The target is a KOW domain-containing protein.

Target sequence: MKSLEETVRKLIKYVCLKKGDRVRITDGRFAGSEGTILAIGKLLIVRLPLSPKNLFVVVSRDEIELV

Starting antibody Fv, numbered sequentially along each chain: VH: EVQLVESGGGLVQPGGSLRLSCAASGFTLSDYAMHWVRQAPGKGLEWVASIYVLNDKKYYADSVKGRFTISADTSKNTAYLQMNSLRAEDTAVYYCARFNVNIEGDELSGLDYWGQGTLVTVSS VL: DIQMTQSPSSLSASVGDRVTITCRASQSIDNFFAWYQQKPGKAPKLLIYSADDLESGVPSRFSGSRSGTDFTLTISSLQPEDFATYYCQQYDFPYWTFGQGTKVEIK

Co-folded model of the target and the binder:
């Protein structure tokens, strides 16, 4: 279980994230929520489907996983 | 109608404190990020702080880090800037502004609405 | 920190002139870039976002372009209401920087 989680984190670390990728938030108030990457800088902006318009959060790469 | 109204500026001595407010209407604060941008008399624009309201992420310019605190009260639809240990170089008009995401293009759309500004003067 | 070097600091132009303002980023910022217009005693107004996207309600005589870390604002035919100060801005998360401004004055 622990080694699988480490493997998944390593894959996310080495995967080339891009705008439009589907991700799950892994930490904080929105852990378990799925969304879409809107922007990639030093941090990420992720749109959450909780609102149809301007709902978004700023997260680090360590706070997400690909789905 | 989107509006942003700053308040709380005034004259204060070095080392003093002020709390600025940015009252928002025409939109829900938690759907956006809010920013403070200041402009010293006769000078350019300087970004000060931002809050990504939905997940409470806060960021500060190095010039104010440790002295200023940005916050939001979603029940009042208002953002705040608590300014402590004020210095003469903090003298400026302070604007609040809204950061938006252009949903149609999936693009970040800059600071699309600004308040009128509130003047902070730090002087002996 | 990402520095935004804006040029010129000021320029004089006549109504009808084509005006070009440039801004250089000290490192790559992708298209996380905007132009603002500010008139005396007023808050800044967003003109261009994402380097070349025109904000709603902004006249089509304004345009933006990008070449690497060099960004350009062009006014194709200067109008009386365009005499203002223009600021560039980078918004690569989470730390933001403005250029020092370009004052466009009537000749």
């Amino acid at each position: 279980m622990k080694s699988l989680e480490e493997t998944v984190r390593k894959l996310i670390k080495y995967v080339c994230l891009k705008k439009g990728d589907r991700v799950r938030i892994t930490d904080g108030r929105f852990a378990g929520s799925e969304g879409t990457i809107l922007a990639i800088g030093k941090l990420l902006i992720v749109r959450l489907p909780l609102s149809p318009k301007n709902l978004f959060v700023v997260v680090s790469r360590d706070e997400i996983e690909l789905v | 109608e989107v509006q942003l109204v700053e308040s709380g500026g005034g004259l204060v001595q070095p080392g003093g404190s002020l709390r600025l407010s940015c009252a928002a209407s025409g939109f829900t604060l938690s759907d956006y990020a809010m920013h403070w941008v200041r402009q010293a008399p006769g000078k350019g624009l300087e970004w000060v702080a931002s809050i990504y309201v939905l997940n409470d992420k806060k960021y500060y310019a190095d010039s104010v880090k440790g002295r200023f605190t940005i916050s939001a009260d979603t029940s009042k639809n208002t953002a705040y800037l608590q300014m402590n240990s004020l210095r003469a170089e903090d003298t400026a008009v302070y604007y609040c502004a809204r950061f938006n995401v252009n949903i149609e293009g999936d693009e970040l759309s800059g600071l699309d609405y600004w308040g009128q500004g509130t003047l902070v003067t730090v002087s002996s | 920190d990402i520095q935004m070097t804006q040029s010129p600091s000021s320029l004089s132009a006549s109504v009808g002139d084509r005006v070009t303002i440039t801004c250089r980023a000290s490192q790559s910022i992708d298209n996380f870039f905007a132009w603002y217009q500010q008139k005396p005693g007023k808050a800044p107004k967003l003109l261009i976002y994402s380097a070349d996207d025109l904000e709603s309600g902004v006249p089509s005589r304004f345009s933006g372009s990008r070449s690497g870390t060099d960004f350009t604002l062009t006014i194709s035919s200067l109008q009386p209401e365009d005499f203002a100060t223009y600021y560039c801005q980078q918004y690569d998360f989470p730390y933001w920087t403005f250029g020092q401004g370009t004052k466009v004055e009537i000749k």

All structures and binding outcomes here come from prediction rather than measurement.

The first variant pairs heavy-chain D106→E with light-chain F93→S, and is predicted to diminish binding sharply. In the starting design, D106 in CDR-H3 touches target L38 and hydrogen-bonds through its backbone to target K19, while F93 in CDR-L3 rests against target I45. The variant cannot be docked reliably. Glutamate only lengthens an acid, but serine removes a whole hydrophobic ring, which seems the likelier cost. The starting design remains the incumbent, the best so far.

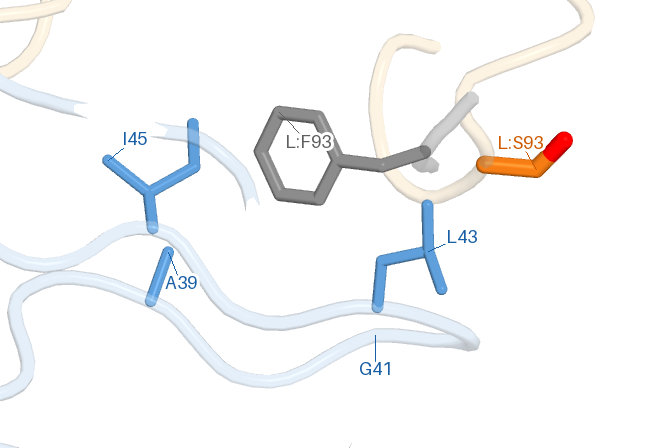
Light-chain F93→S, laid onto the earlier pose near target A39, G41, L43 and I45, with the old side chain gray, the new one orange and target residues blue. Throughout, dashed lines are the polar contacts of just the one model drawn; some don't hold up in repeat predictions, and the text doesn't count them.

Heavy-chain Y59→L with L108→F is predicted to diminish binding. In the incumbent, Y59 in CDR-H2 lies against target L43, and L108 in CDR-H3 covers target A39 and I45. Both replacements are hydrophobic, yet the modelled complex becomes uncertain. These spots may need a particular shape as well as a nonpolar surface. Neither mutation is kept.

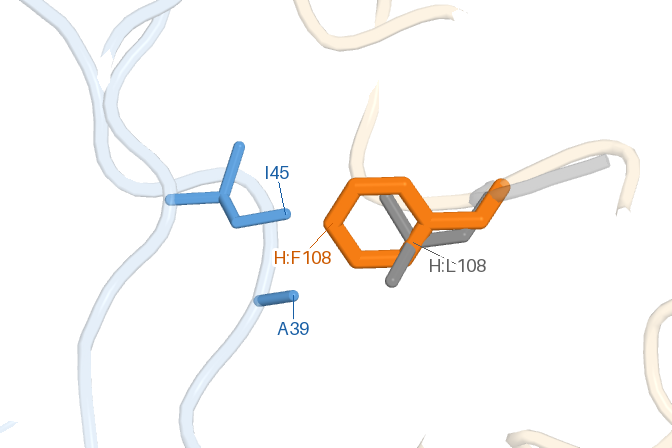
Heavy-chain L108→F, overlaid on the earlier pose beside target A39 and I45.

Combining heavy-chain D31→S with light-chain D92→N and F93→E also diminishes predicted binding. S31 in CDR-H1 loses the aspartate's contact with target N54. N92 and E93 hydrogen-bond to the target backbone at I40 and K42 respectively, but E93 leaves target I45 for G41. The antibody shifts, gaining CDR-H3 contacts with target K53, L55 and F56 while CDR-H2 loses contacts with target F56 and V57. The new polar bonds apparently do not repay the lost hydrophobic packing, and the incumbent stands.

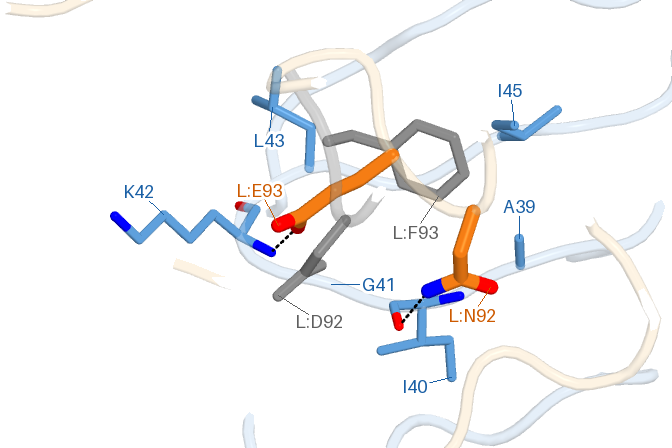
Light-chain F93→E and D92→N with target A39 through L43 and I45.

Heavy-chain D31→E together with Y32→V is predicted to boost binding. Both original residues touched target N54, the tyrosine with a hydrogen bond. Now the longer E31 reaches target P52 and L55, and V32 only grazes target F56. Across the interface, light-chain F93 gains contact with target G41 and a backbone hydrogen bond with target L43. The pair may let the antibody seat better, though their contributions cannot be separated. This variant becomes the incumbent.

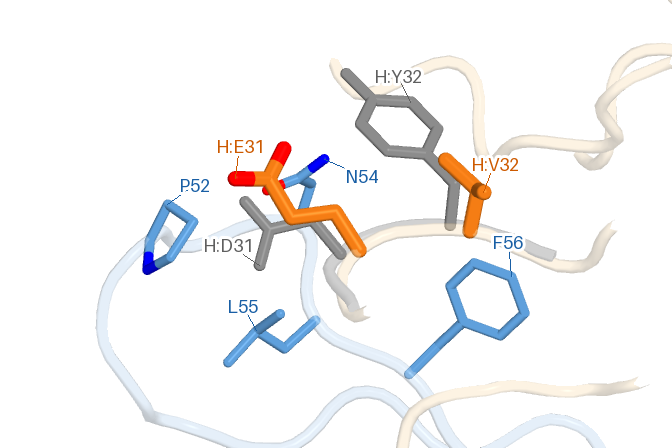
Heavy-chain D31→E and Y32→V near target P52, N54, L55 and F56.

With heavy-chain I103→V and light-chain D92→N, predicted binding is greatly diminished. The incumbent's I103, in CDR-H3, sits against target K53 and N54. Its D92 forms a salt bridge with target K42 and a hydrogen bond to that residue's backbone. The mutations remove a methyl group and a charge, but no dependable pose emerges to show why they fail in this setting. The variant is set aside.

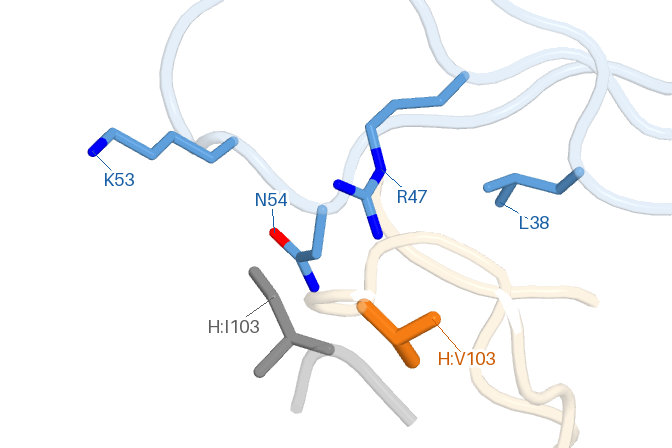
Heavy-chain I103→V, placed on the earlier pose among target L38, R47, K53 and N54.

A variant carrying heavy-chain N55→H and light-chain P94→V is predicted to diminish binding severely. N55 in CDR-H2 normally fits against target F30 and V57 and hydrogen-bonds to the backbone of target V58, while P94 touches target L43. The variant's placement is uncertain. Histidine may be too bulky to reproduce the asparagine's bond, and losing proline may loosen CDR-L3. Both are discarded.

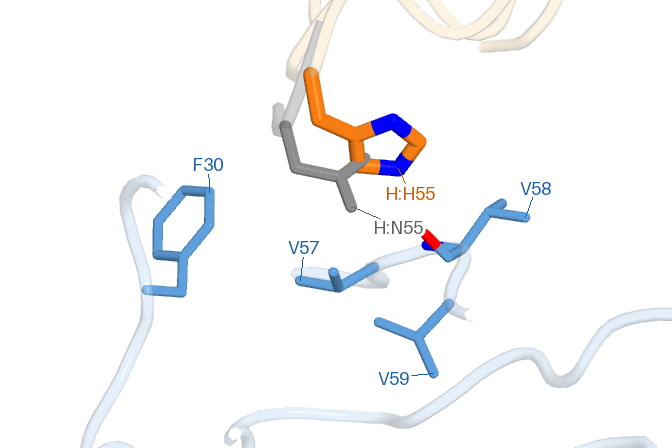
Heavy-chain N55→H beside target F30, V57, V58 and V59.

Heavy-chain L54→I, N55→F and Y59→W together bring a steep drop in predicted binding. In the incumbent, L54 nestles among target F30, L55 and V57, its backbone bonded to target R29, and Y59 touches target L43 and V58. Isoleucine moves the branch point toward the backbone, phenylalanine cannot make N55's side-chain hydrogen bond, and tryptophan adds bulk. Any of these could disturb CDR-H2. No convincing complex is modelled, and the incumbent holds.

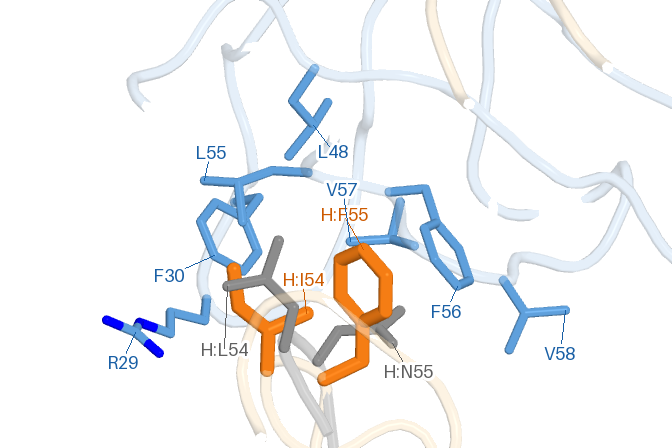
Heavy-chain N55→F and L54→I, superposed on the earlier pose near target R29, F30 and L55 through V58.

Next come heavy-chain Y52→S and L54→V, which are predicted to diminish binding greatly. The ring of Y52 lies across target F56 and V58, and serine is too small to cover them. Valine likewise has less reach than leucine toward target F30, L55 and V57. The variant finds no trustworthy pose, plausibly because CDR-H2 has lost much of its hydrophobic face, and it is dropped.

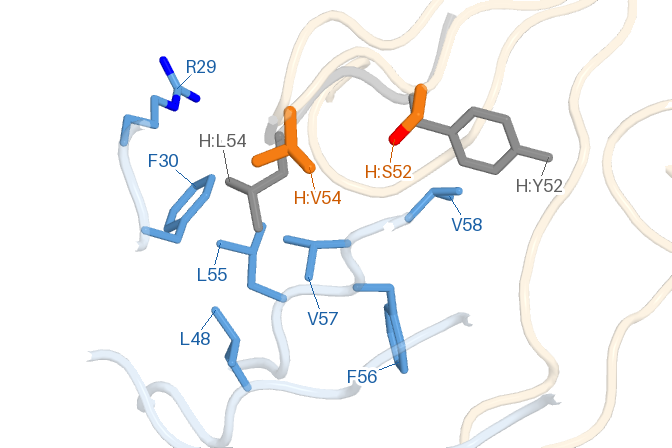
Heavy-chain L54→V and Y52→S with target R29, F30 and L55 through V58.

Predicted binding is again heavily diminished when heavy-chain N55→W accompanies light-chain F32→R. Tryptophan puts a large ring where the compact asparagine bonded to the backbone of target V58. Arginine brings a charge to the CDR-L1 position where phenylalanine met nonpolar target A39 and I40. Either mismatch could explain why the complex is poorly defined. The incumbent is unchanged.

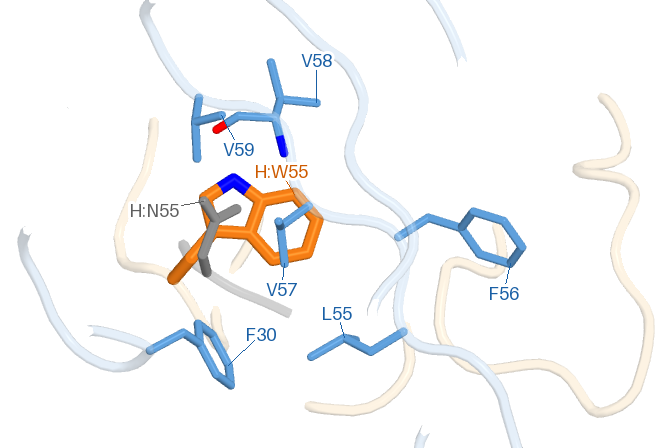
Heavy-chain N55→W near target F30 and L55 through V59.

Heavy-chain N102→D and I103→V, joined by light-chain D92→N, are predicted to boost binding. Whereas I103 touched target K53 and N54, V103 settles among target L38, R47, N54, L55 and F56, with a backbone hydrogen bond to R47. N92 gives up the salt bridge but still bonds to the backbone of target K42 and now touches target G41. Light-chain F93 gains a backbone bond with target K42, while heavy-chain Y59 loses contact with target V58.

The same variant without N102→D fared badly, so that mutation makes the difference in this combination. Yet neither N102 nor D102 holds a lasting contact with the target. The aspartate may act indirectly, through the shape or charge of CDR-H3. All three mutations pass into the new incumbent.

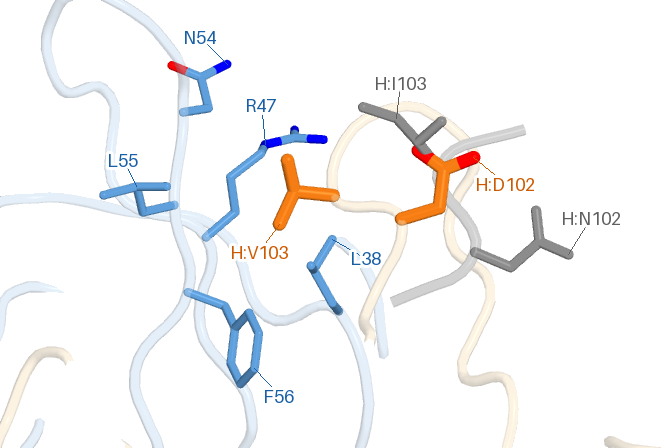
Heavy-chain I103→V and N102→D, with the old binder laid onto the new pose, near target L38, R47, N54, L55 and F56.

Heavy-chain E31→V plus Y59→H is predicted to diminish binding substantially. E31 has by now formed a salt bridge with target K53, which valine cannot make, although it touches target P52 and L55. H59 merely brushes target L43, where tyrosine sat firmly. Heavy-chain G105 gains a backbone bond to target R47, but heavy-chain L108 and light-chain F32 and N92 lose contacts along target A39 to G41. The lost charge pair and looser packing probably both count, and the variant is rejected.

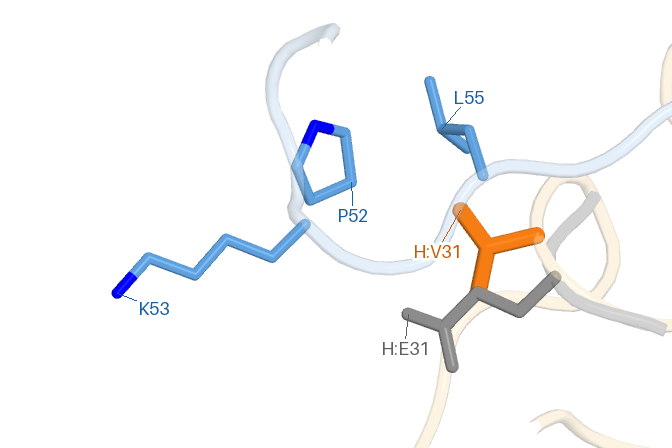
Heavy-chain E31→V beside target P52, K53 and L55.

For heavy-chain F99→D and V103→L with light-chain F93→V, the prediction is greatly diminished binding. The incumbent's F99 touches target I45, a poor neighbor for an aspartate. Its F93 spreads over target A39 to G41, L43 to I45 and V58, more surface than valine could be expected to cover. Leucine may also crowd the niche that V103 occupies. With no reliable pose, the blame cannot be apportioned, and none of these is kept.

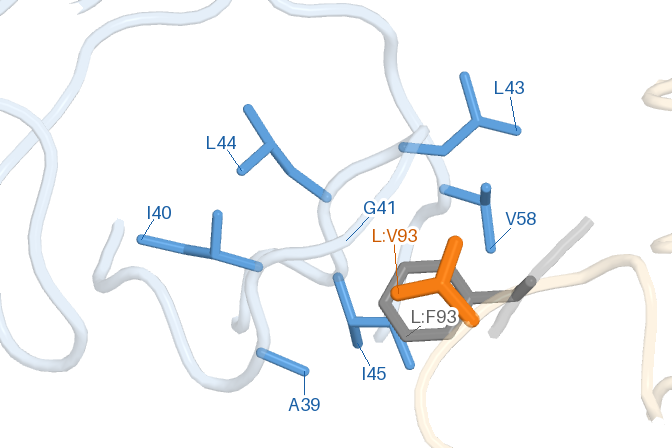
Light-chain F93→V among target A39, I40, G41, L43, L44, I45 and V58.

Heavy-chain G105→R and E107→I together boost predicted binding. Neither CDR-H3 position touches the target consistently before or after, so contacts do not explain the gain. Replacing a flexible glycine and an acid could stiffen the loop or alter its electrostatics, but that is conjecture. The variant takes over as incumbent.

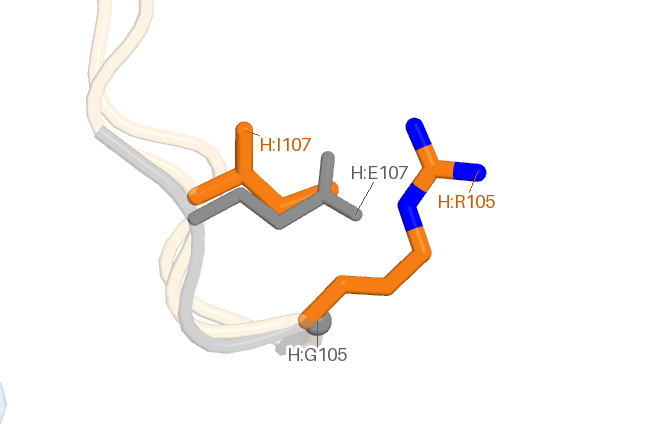
Heavy-chain G105→R and E107→I, with no target residue close enough to be drawn.

Heavy-chain V103→I with L108→K is predicted to diminish binding strongly. I103 keeps the backbone bond to target R47 and still touches target N54 and L55, but loses target L38 and F56. K108 abandons target A39 and I45, as might be expected of a charge facing a nonpolar patch. Heavy-chain E104 also loses its hydrogen bond to target N54, heavy-chain K57 parts from target V58, and light-chain F93 from target I40. The incumbent stays.

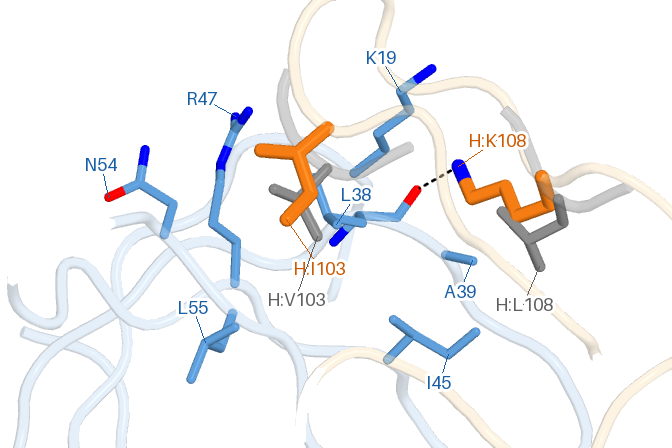
Heavy-chain V103→I and L108→K near target K19, L38, A39, I45, R47, N54 and L55.

Introducing heavy-chain N55→Y and V103→S diminishes predicted binding by a wide margin, and the variant is not adopted. Its pose is too uncertain to interpret. Serine offers little to target L38, L55 and F56, which valine touched. Tyrosine, like the other rings tried in place of N55, may not fit against target F30 and V57 while preserving the bond to target V58, although each ring came with other mutations.

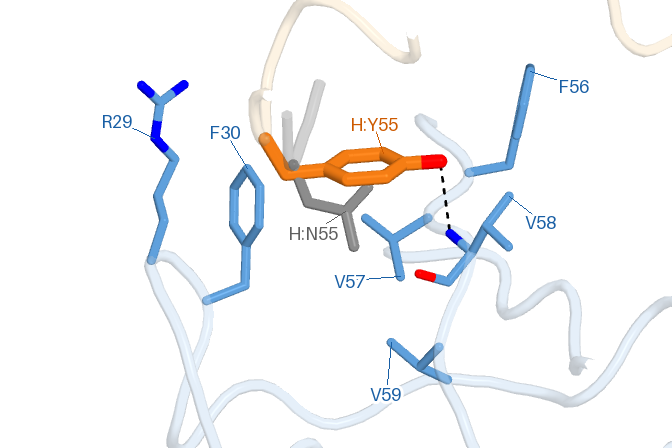
Heavy-chain N55→Y beside target R29, F30 and F56 through V59.

Heavy-chain V101→I with light-chain F32→V and F93→M is predicted to diminish binding steeply. I101 retains valine's contacts with target I45 and F56, but V32 no longer reaches target A39 and I40. M93 touches only target I45 and V58, losing the phenylalanine's broad footprint and its backbone bonds with target K42 and L43. Heavy-chain K57 and F99 and light-chain N92 also shed contacts. The missing light-chain rings are the likeliest cause, and the incumbent remains.

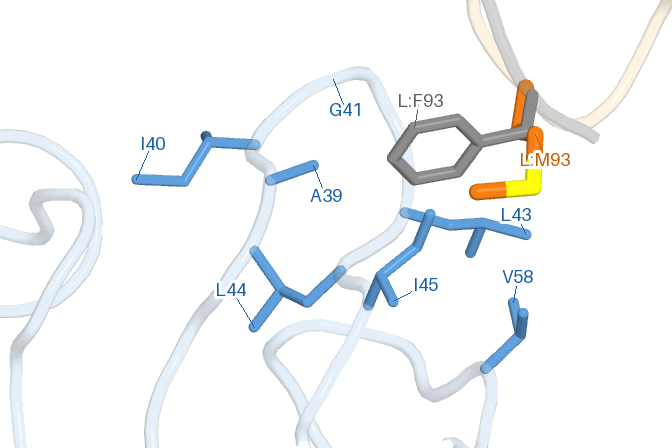
Light-chain F93→M among target A39, I40, G41, L43, L44, I45 and V58.

The best design overall therefore carries heavy-chain D31→E, Y32→V, N102→D, I103→V, G105→R and E107→I, plus light-chain D92→N. Its interface is modelled with confidence, and it is predicted to bind far better than the starting antibody.

Its sequence is: VH: EVQLVESGGGLVQPGGSLRLSCAASGFTLSEVAMHWVRQAPGKGLEWVASIYVLNDKKYYADSVKGRFTISADTSKNTAYLQMNSLRAEDTAVYYCARFNVDVERDILSGLDYWGQGTLVTVSS VL: DIQMTQSPSSLSASVGDRVTITCRASQSIDNFFAWYQQKPGKAPKLLIYSADDLESGVPSRFSGSRSGTDFTLTISSLQPEDFATYYCQQYNFPYWTFGQGTKVEIK

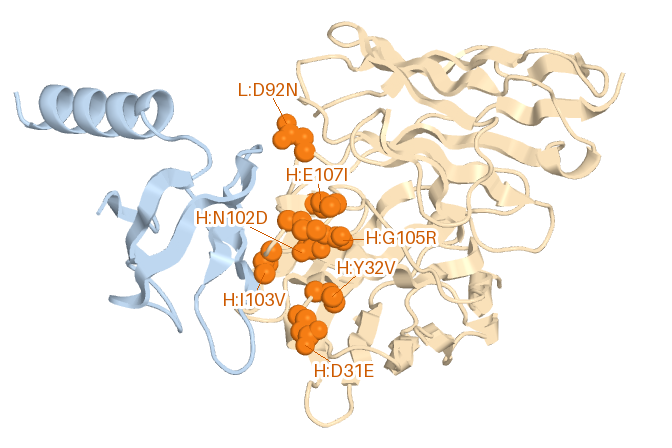
The whole final complex, with the target pale blue, the binder pale orange and side chains that differ from the start as orange spheres.

The predictions favor a binder that covers the target's hydrophobic strands with closely fitted side chains. Target A39 to I45 is best served by aromatic rings at light-chain 32 and 93 and heavy-chain 59 and 99, with heavy-chain L108 and light-chain P94 alongside. Target F30 and L55 to V58 suit heavy-chain Y52, L54 and a compact N55 that can hydrogen-bond to the target backbone. Between these patches, heavy-chain V101 meets target I45 and F56, and V103 fits beside target L38 and R47 when accompanied by D102. Light-chain N92 and the backbone of F93 add hydrogen bonds along target K42 and L43.

Around the rim, the favored design pairs heavy-chain E31 with target K53, heavy-chain D106 with target K19, and heavy-chain K57 with target E63. It also has heavy-chain R105 and I107, whose benefit no direct contact explains.

The predictions disfavor variants that remove the interface's aromatic rings, put a ring at heavy-chain 55, branch heavy-chain 54 near the backbone, or bring charges against target A39, I40 and I45. Because mutations were always tried in groups, these preferences are firmest where several replacements point the same way, as at heavy-chain N55 and light-chain F93.